How does a small protein hold on to a surface made mostly of beta strands, where greasy methionines lie among histidines and arginines? It has to cover the nonpolar side chains while giving partners to the polar groups it pulls out of water. That was the problem facing an 87-residue minibinder against PCu(A)C, a copper chaperone from Kordiimonas. The structures here were computed rather than measured, so read every effect on binding as a prediction.

The target sequence, possibly just one domain of the protein: MKKLLLSTLILIANFYTPAASMHEGDDHVHGLEISQPWARQTGNRTVSAAIYMNVANKGAFLDQLIDVTSDAAERVQVHQSLEQDGIMRMHHVSALPIAPNENLAFEPGGYHIMLTRLASPLKEGDIFPVTLTFEKAGDVTVHVLVTGIAGLQE

The starting binder: MLNSGDLRVTADIDEIELFESEEGYDAKGPITIEFGGERFENEAKLRYNKKTDDLEIRARRISGEELAIPDEEFLMQVFEIFDEAFQ

Here is the predicted structure of the unmutated complex.
Amino acid sequence: MKKLLLSTLILIANFYTPAASMHEGDDHVHGLEISQPWARQTGNRTVSAAIYMNVANKGAFLDQLIDVTSDAAERVQVHQSLEQDGIMRMHHVSALPIAPNENLAFEPGGYHIMLTRLASPLKEGDIFPVTLTFEKAGDVTVHVLVTGIAGLQE
Amino acid sequence: MLNSGDLRVTADIDEIELFESEEGYDAKGPITIEFGGERFENEAKLRYNKKTDDLEIRARRISGEELAIPDEEFLMQVFEIFDEAFQ
Repeated sequence: MKKLLLSTLILIANFYTPAASMHEGDDHVHGLEISQPWARQTGNRTVSAAIYMNVANKGAFLDQLIDVTSDAAERVQVHQSLEQDGIMRMHHVSALPIAPNENLAFEPGGYHIMLTRLASPLKEGDIFPVTLTFEKAGDVTVHVLVTGIAGLQE
Repeated sequence: MLNSGDLRVTADIDEIELFESEEGYDAKGPITIEFGGERFENEAKLRYNKKTDDLEIRARRISGEELAIPDEEFLMQVFEIFDEAFQ
């Protein structure tokens, strides 16, 4: 009955090949997946921009987004936009928890990564790196697509 | 063609009130918004807390469904104006 050793090897190689075929922002270790990172183009005199994305925690443990960095800007922070009674507010978020099985969207009117004092204007079609630091998963680098004024289009 | 619907926020630096304290900065003043060939007037307020690194920007929403101004880009341009006025 020692077919089990051969079957185990084949099943492991065949059955649960890790989905490490993700291209950038490899988060296989902790199950964090970042998708569709984008930012609108800026004007030639604009020195700030916002980055949007989807963050999914496919892992079993709570994690937190605790830092963001990029050479594209002097200051990089997670912000949350809020609207109340026609007044728009935006404030800094120093730690953003992402629960197991949570899909957290960074979208206009909600969470975003704010870039302040851009090194250069963002032009439609540009791609630039941003590194997100998670408390458990560590650093995850993604490549942000710069879109036109209308934002990410399908 | 030339016009792409770019958002442009401007202000007269001399009309911005800036208040500095030990805890941070407060600023307020009139702003002008140009978007989609339209021009609007508004007022904005900024508060930065040095101790918490919190930045709050308050401004009225300009339009409802008729003109969709990107909220984050609008607030960021307001921040840039007030940050320059401080420096």

In the starting model, the binder's fifth strand ran alongside the target's Met88 to His92, while its helix lay across the neighboring strands. Each candidate was made from the best design so far, the incumbent, and compared with it.

The first candidate carried proline in place of Ala59, lysine in place of Gln77 and methionine in place of Phe86. Together they presumably made the binder inferior to the incumbent, and no reliable pose emerged. Ala59 had shared a backbone hydrogen bond with the target's Met88, while the other two positions, both in the helix, had little or no contact. Proline lacks an amide hydrogen and suits strands poorly, making it a suspect, but it was not tested alone.

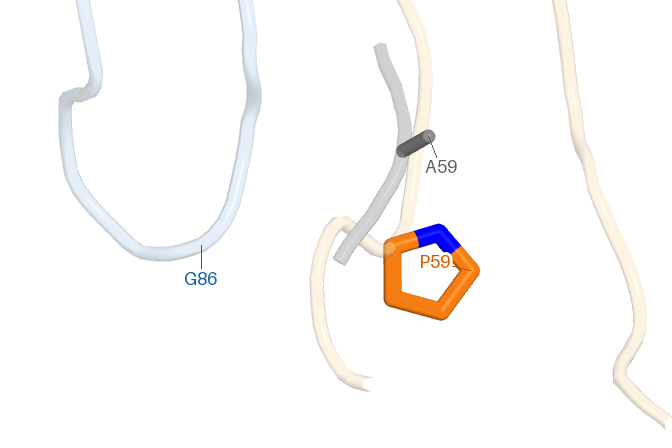
Proline in place of Ala59 near the target's Gly86, with the old side chain in gray, the new one in orange and target residues in blue. Dashes in these pictures mark polar contacts in a single prediction; the text goes by what most predictions agree on, which may be fewer bonds.

With asparagine in place of Asp53, the interface was plausibly as stable as before. Asp53, on the fifth strand, had hydrogen-bonded to the target's Gln77 and His92, whereas asparagine only grazed them and Arg75. The contacts did not explain why that loss cost so little. The incumbent stayed.

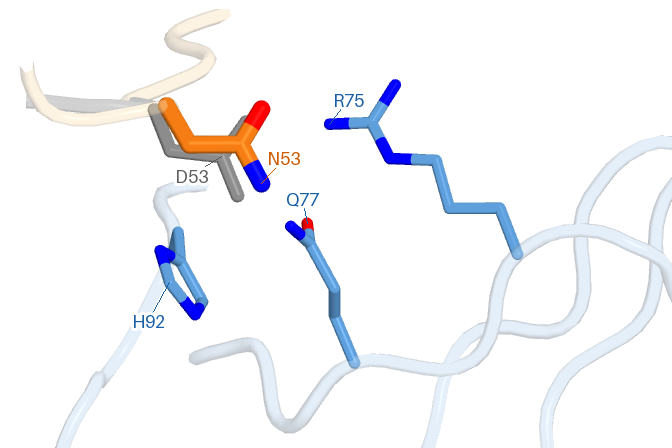
Asparagine in place of Asp53, with the target's Arg75, Gln77 and His92.

Aspartate in place of Glu80 gave a predicted grip tighter than before. The shorter helix side chain still touched the target's Val47 and hydrogen-bonded to Ser48, though in this model it gave up glutamate's bonds to their backbone. Elsewhere, the binder's Asp53 traded its hold on the target's His92 for backbone bonds to Arg75 and Gln77, and the binder's Asp54 picked up His92. A shorter acid may have let the strand settle better. This became the incumbent.

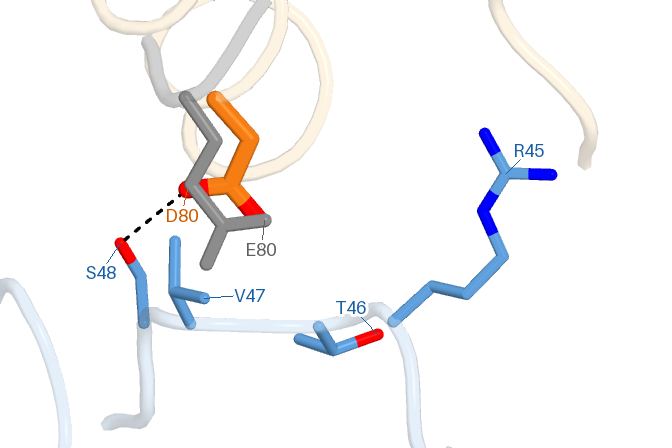
Aspartate in place of Glu80, with the target's Arg45, Thr46, Val47 and Ser48.

The binder bearing lysine in place of Glu84 was expected to engage the target as tightly as the incumbent did. Neither side chain made lasting contact from this spot on the helix, which probably explains why reversing the charge mattered so little. The mutation was not kept.

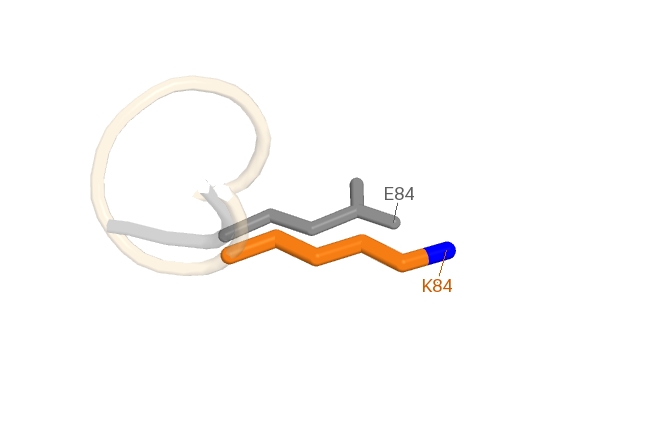
Lysine in place of Glu84, with no target residue close enough to draw.

The next candidate combined isoleucine in place of Leu55, aspartate in place of Glu73 and, again, lysine in place of Glu84. The trio presumably made the binder superior to the incumbent. The pose shifted: Leu55 had paired its backbone with the target's His92, but isoleucine paired with Met90 and nestled against Met90 and Met114. Branching close to the backbone suits isoleucine to a strand, and neither helix position held steady contact. That suggested a role for isoleucine without isolating it. All three mutations were carried forward.

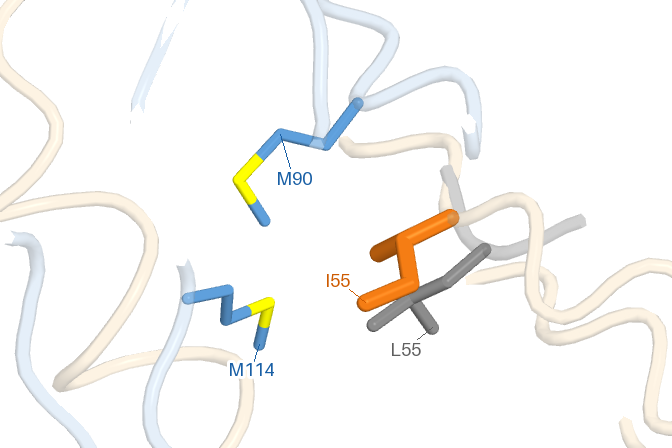
Isoleucine in place of Leu55, with the target's Met90 and Met114 and the old binder laid onto the new pose.

After serine went in place of Asp54, the interface was plausibly less stable. Aspartate had hydrogen-bonded to the target's His91 and the backbone of His92, while serine engaged only His92. The pose moved, with the binder's Ile55 now pairing with His92 and its Tyr48 losing the target's Arg75. The longer, charged side chain may have helped hold the strand in register, and it stayed.

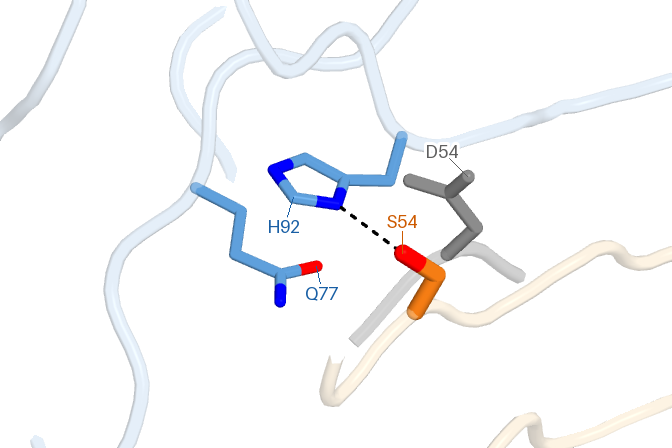
Serine in place of Asp54, with the target's Gln77 and His92 and the old binder laid onto the new pose.

Aspartate in place of Phe79 left the modeled grip looser than before. The helix's phenylalanine had rested against the target's Met114. Aspartate still touched it and added a salt bridge to Arg75, but the pose shifted and the binder's Asp53 lost its own bridge to that arginine. Swapping an aromatic ring for a charge beside methionine was probably a poor trade, so Phe79 remained.

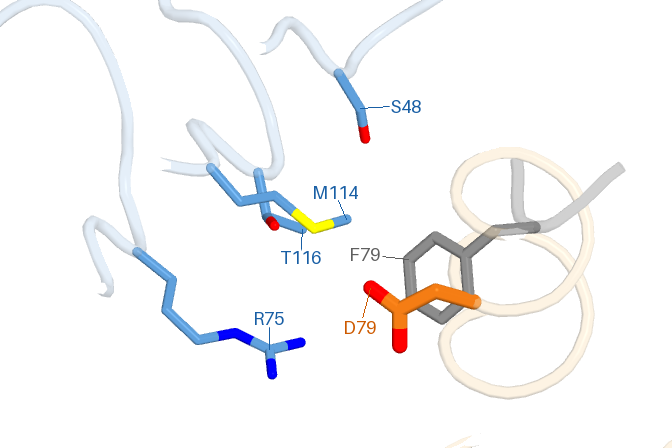
Aspartate in place of Phe79, with the target's Ser48, Arg75, Met114 and Thr116.

With asparagine in place of Arg58, the binder was predicted to engage the target less tightly than the incumbent did. From the fifth strand, arginine had leaned on the target's Ile87 and reached the backbone of Asp85. Asparagine touched Ile87 and Arg89 but lost that hydrogen bond, perhaps for lack of length, and the pose shifted. Arg58 was retained.

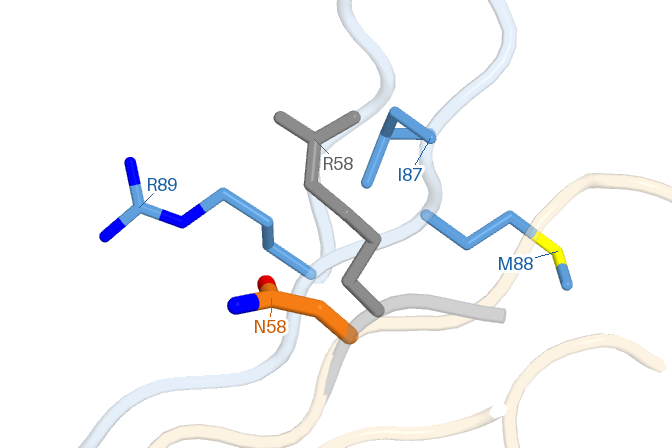
Asparagine in place of Arg58, with the target's Ile87, Met88 and Arg89 and the old binder laid onto the new pose.

For binding the target, arginine in place of Pro70 presumably left the design on par with the incumbent. This loop proline had only brushed the target's Met88 and Gly109. Arginine brought a like charge near the target's Arg40, and the pose changed, with new strand bonds perhaps offsetting those lost. The mutation was set aside.

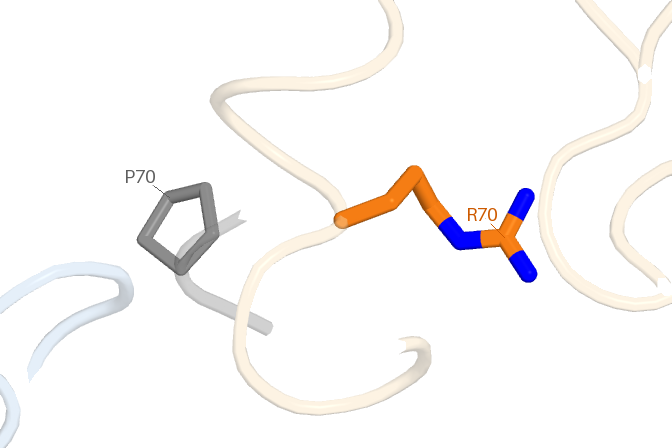
Arginine in place of Pro70, with the old binder laid onto the new pose and no target residue close enough to draw.

The interface with leucine in place of Glu72 was plausibly far less stable. Near the start of the helix, glutamate had sat against the target's Pro108 and His112 while hydrogen-bonding to Tyr52, Ser81 and the backbone of Gly109. Leucine touched Tyr52, Met90 and His112 but could make none of those bonds, probably leaving polar groups covered and unpartnered. It was dropped.

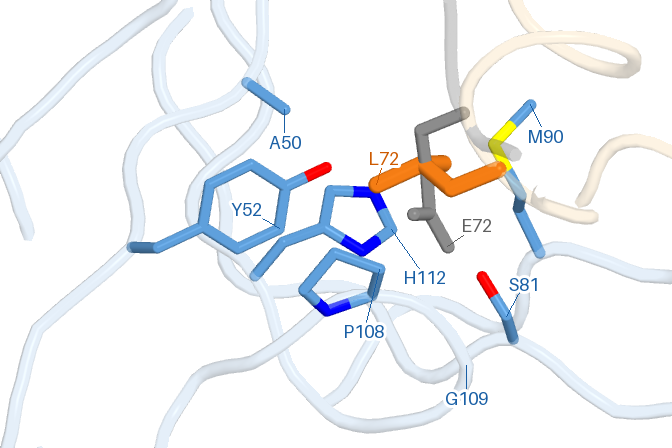
Leucine in place of Glu72, with target residues including Tyr52, Ser81, Met90, Gly109 and His112.

Arginine in place of Glu72 made the predicted grip far looser than before. No trustworthy pose was found, so there were no new contacts to compare. Arginine can hydrogen-bond, but its bulk and positive charge may have been unwelcome in a niche near the target's Arg40. The incumbent stood.

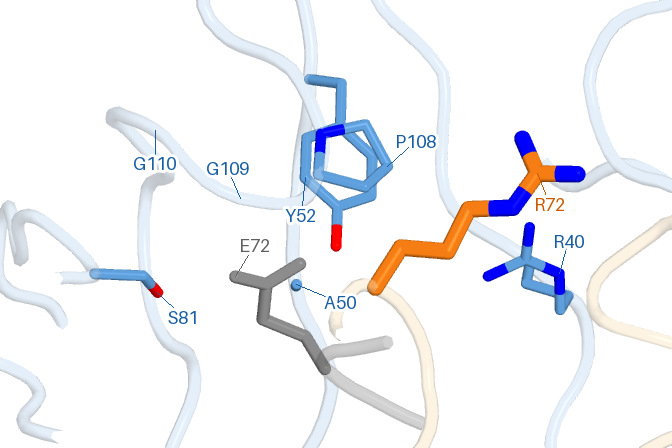
Arginine in place of Glu72, with target residues including Arg40, Tyr52, Ser81 and Gly109.

A binder bearing isoleucine in place of Gly5, histidine in place of Arg58 and proline in place of Glu72 was expected to engage the target far less tightly than the incumbent did. Position 5, in a loop, lost a faint touch on the target's Ile149, and histidine gave up the target's Asp85 and Ile87, merely skimming Gly86. Proline kept contact with Pro108 but none of glutamate's hydrogen bonds. The blame could not be divided, and none of the three was kept.

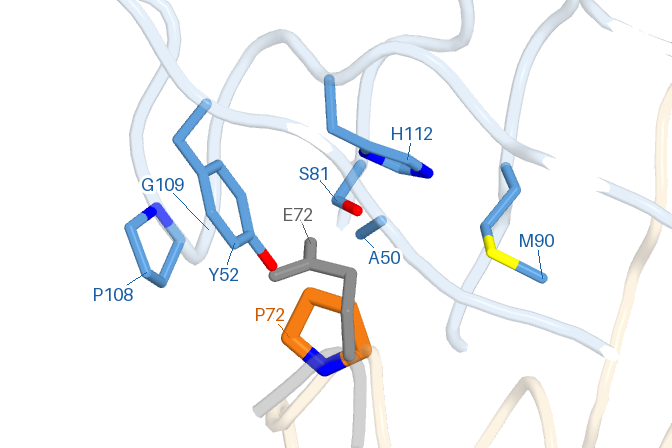
Proline in place of Glu72, with target residues including Tyr52, Ser81, Pro108, Gly109 and His112.

Valine in place of Met76 presumably made the binder inferior to the incumbent. From the middle of the helix, methionine had spanned the target's Ser48, Ala49 and Met114. Valine kept the first two but missed Met114, and several hydrogen bonds around the binder's fifth strand disappeared. In this setting, the shorter side chain seemed to leave the nonpolar patch underfilled. Met76 stayed.

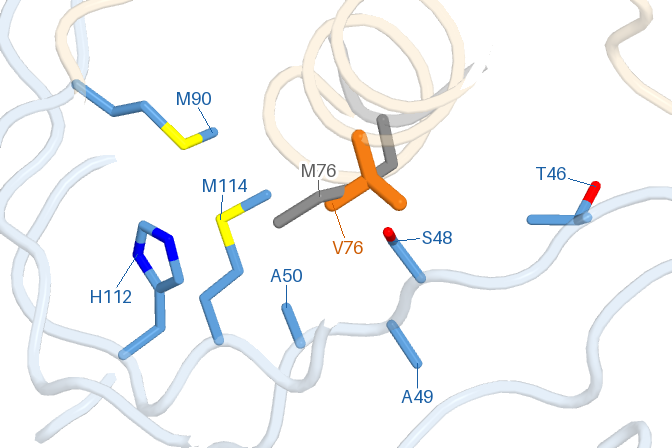
Valine in place of Met76, with target residues including Ser48, Ala49, Met90 and Met114.

With lysine in place of Arg8, glutamate in place of Asp53 and glutamate in place of Asp71, the interface was plausibly less stable. Lysine removed a like-charge encounter between the first strand and the target's Arg45. Glu53, however, kept only a hydrogen bond to the target's Gln77, losing Arg75, His79 and His92. In the helix, Glu71 lost a salt bridge to the target's Arg40 and lay against Met88, near the like-charged Glu83. Either longer acid could have been responsible, and the set was discarded.

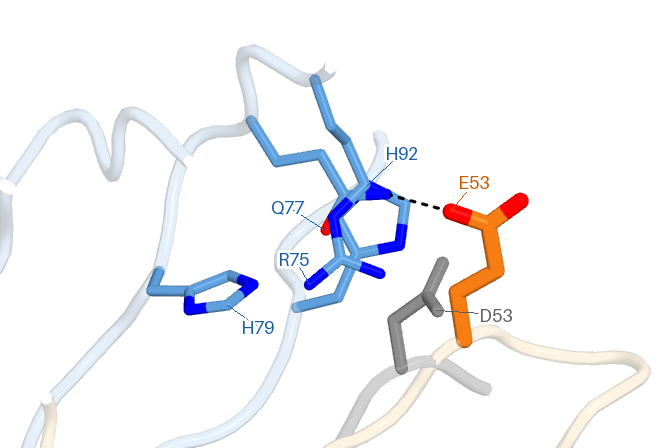
Glutamate in place of Asp53, with the target's Arg75, Gln77, His79 and His92.

Threonine in place of Glu72 gave a modeled grip tighter than before. It gave up the target's Tyr52 but kept the hydrogen bonds to Ser81 and the Gly109 backbone, along with the fit against Pro108 and His112. The binder's Ser4 and Asp73 took over from Asp71 in engaging the target's Arg40. Set beside leucine and arginine, this suggested that the niche needed a well-fitting polar group more than a negative charge. Threonine joined the incumbent.

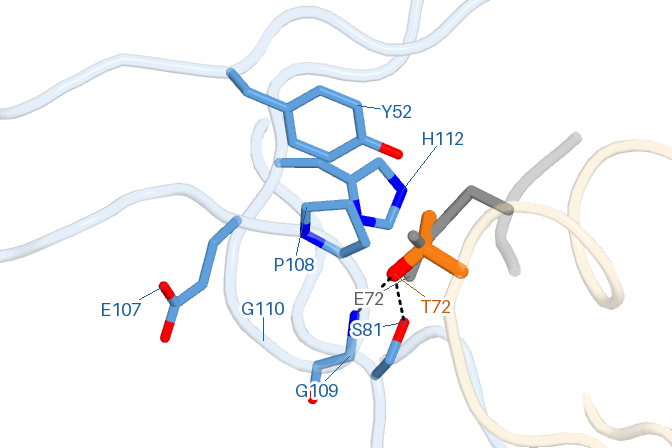
Threonine in place of Glu72, with target residues including Tyr52, Ser81, Pro108, Gly109 and His112.

The binder with methionine in place of Leu75 was predicted to engage the target more tightly than the incumbent did. Leucine had touched the target's Met88 and Met90, and methionine extended that footprint to Ser81 and Arg89. The binder's Ile57 also settled against Met88. A flexible, unbranched chain probably followed this surface more closely, and the mutation was kept.

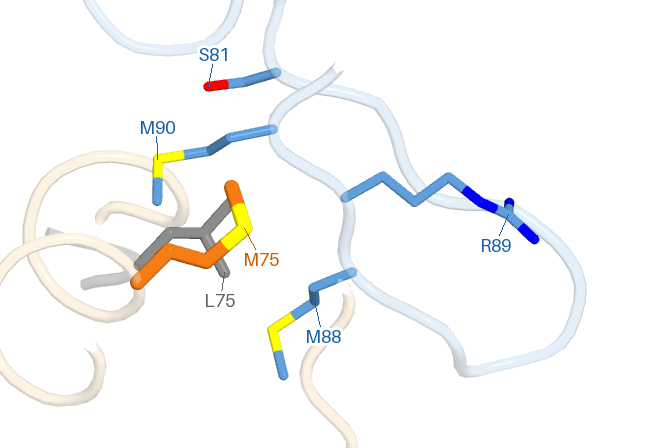
Methionine in place of Leu75, with the target's Ser81, Met88, Arg89 and Met90.

Valine in place of Met76 then returned on the updated binder, presumably leaving it on par with the incumbent. This time valine reached the target's Met114 as well as Ser48 and Ala49, giving up only Met90. The new Thr72 and Met75 may have seated the helix so that a short side chain sufficed, a reminder that a mutation's effect depends on its neighbors. Met76 remained.

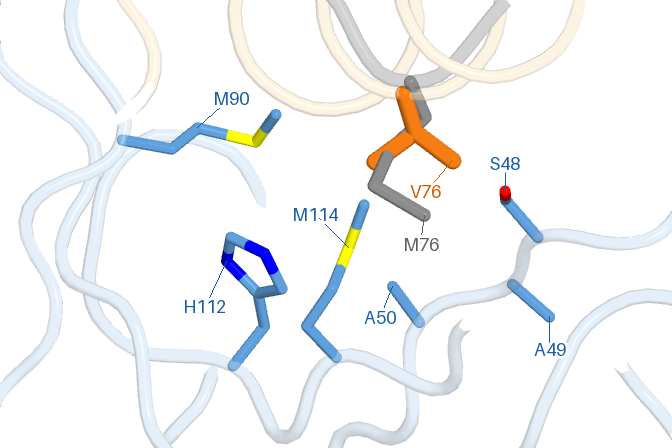
Valine in place of Met76, with target residues including Ser48, Ala49, Met90 and Met114.

The best design overall was therefore the one that had gained Met75, alongside Ile55, Thr72, Asp73, Asp80 and Lys84. It was predicted to bind far better than the starting binder, with a confidently modeled interface.

Its sequence: MLNSGDLRVTADIDEIELFESEEGYDAKGPITIEFGGERFENEAKLRYNKKTDDIEIRARRISGEELAIPDTDFMMQVFDIFDKAFQ

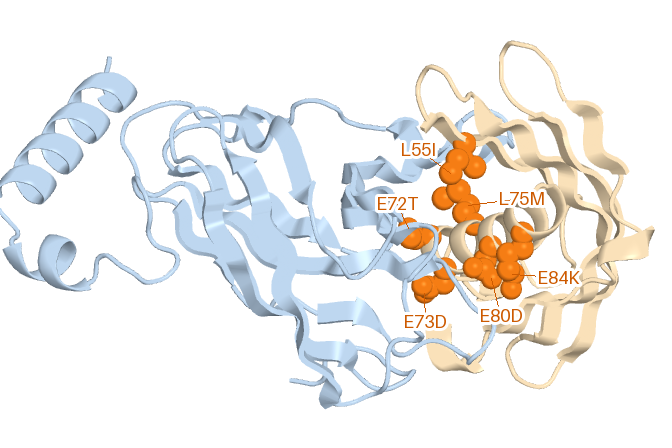
The whole final complex, with the target in pale blue, the binder in pale orange and side chains that differ from the start as orange spheres.

The predictions favored a strand paired with the target's edge, with the binder's Ile55 and Ile57 backbones bonded to the target's Met90 and Met88. Over those methionines and Met114, they favored nonpolar cover from the binder's Ile55, Phe74, Met75, Met76 and Phe79, with valine tolerated at 76 only in the later setting. At binder position 72, they favored a compact hydrogen-bonding side chain, threonine, for the target's Ser81 and Gly109.

Around that core, the favored design used short acids: Asp53 for the target's Arg75 and Gln77, Asp54 for His91, Asp73 for Arg40, Asp80 for Ser48 and Asp83 for Arg117. It also kept a long arginine at 58, beside the target's Ile87. The predictions argued against leucine or arginine at 72, an acid at 79, serine at 54 and asparagine at 58, and, less certainly, against proline in the pairing strand.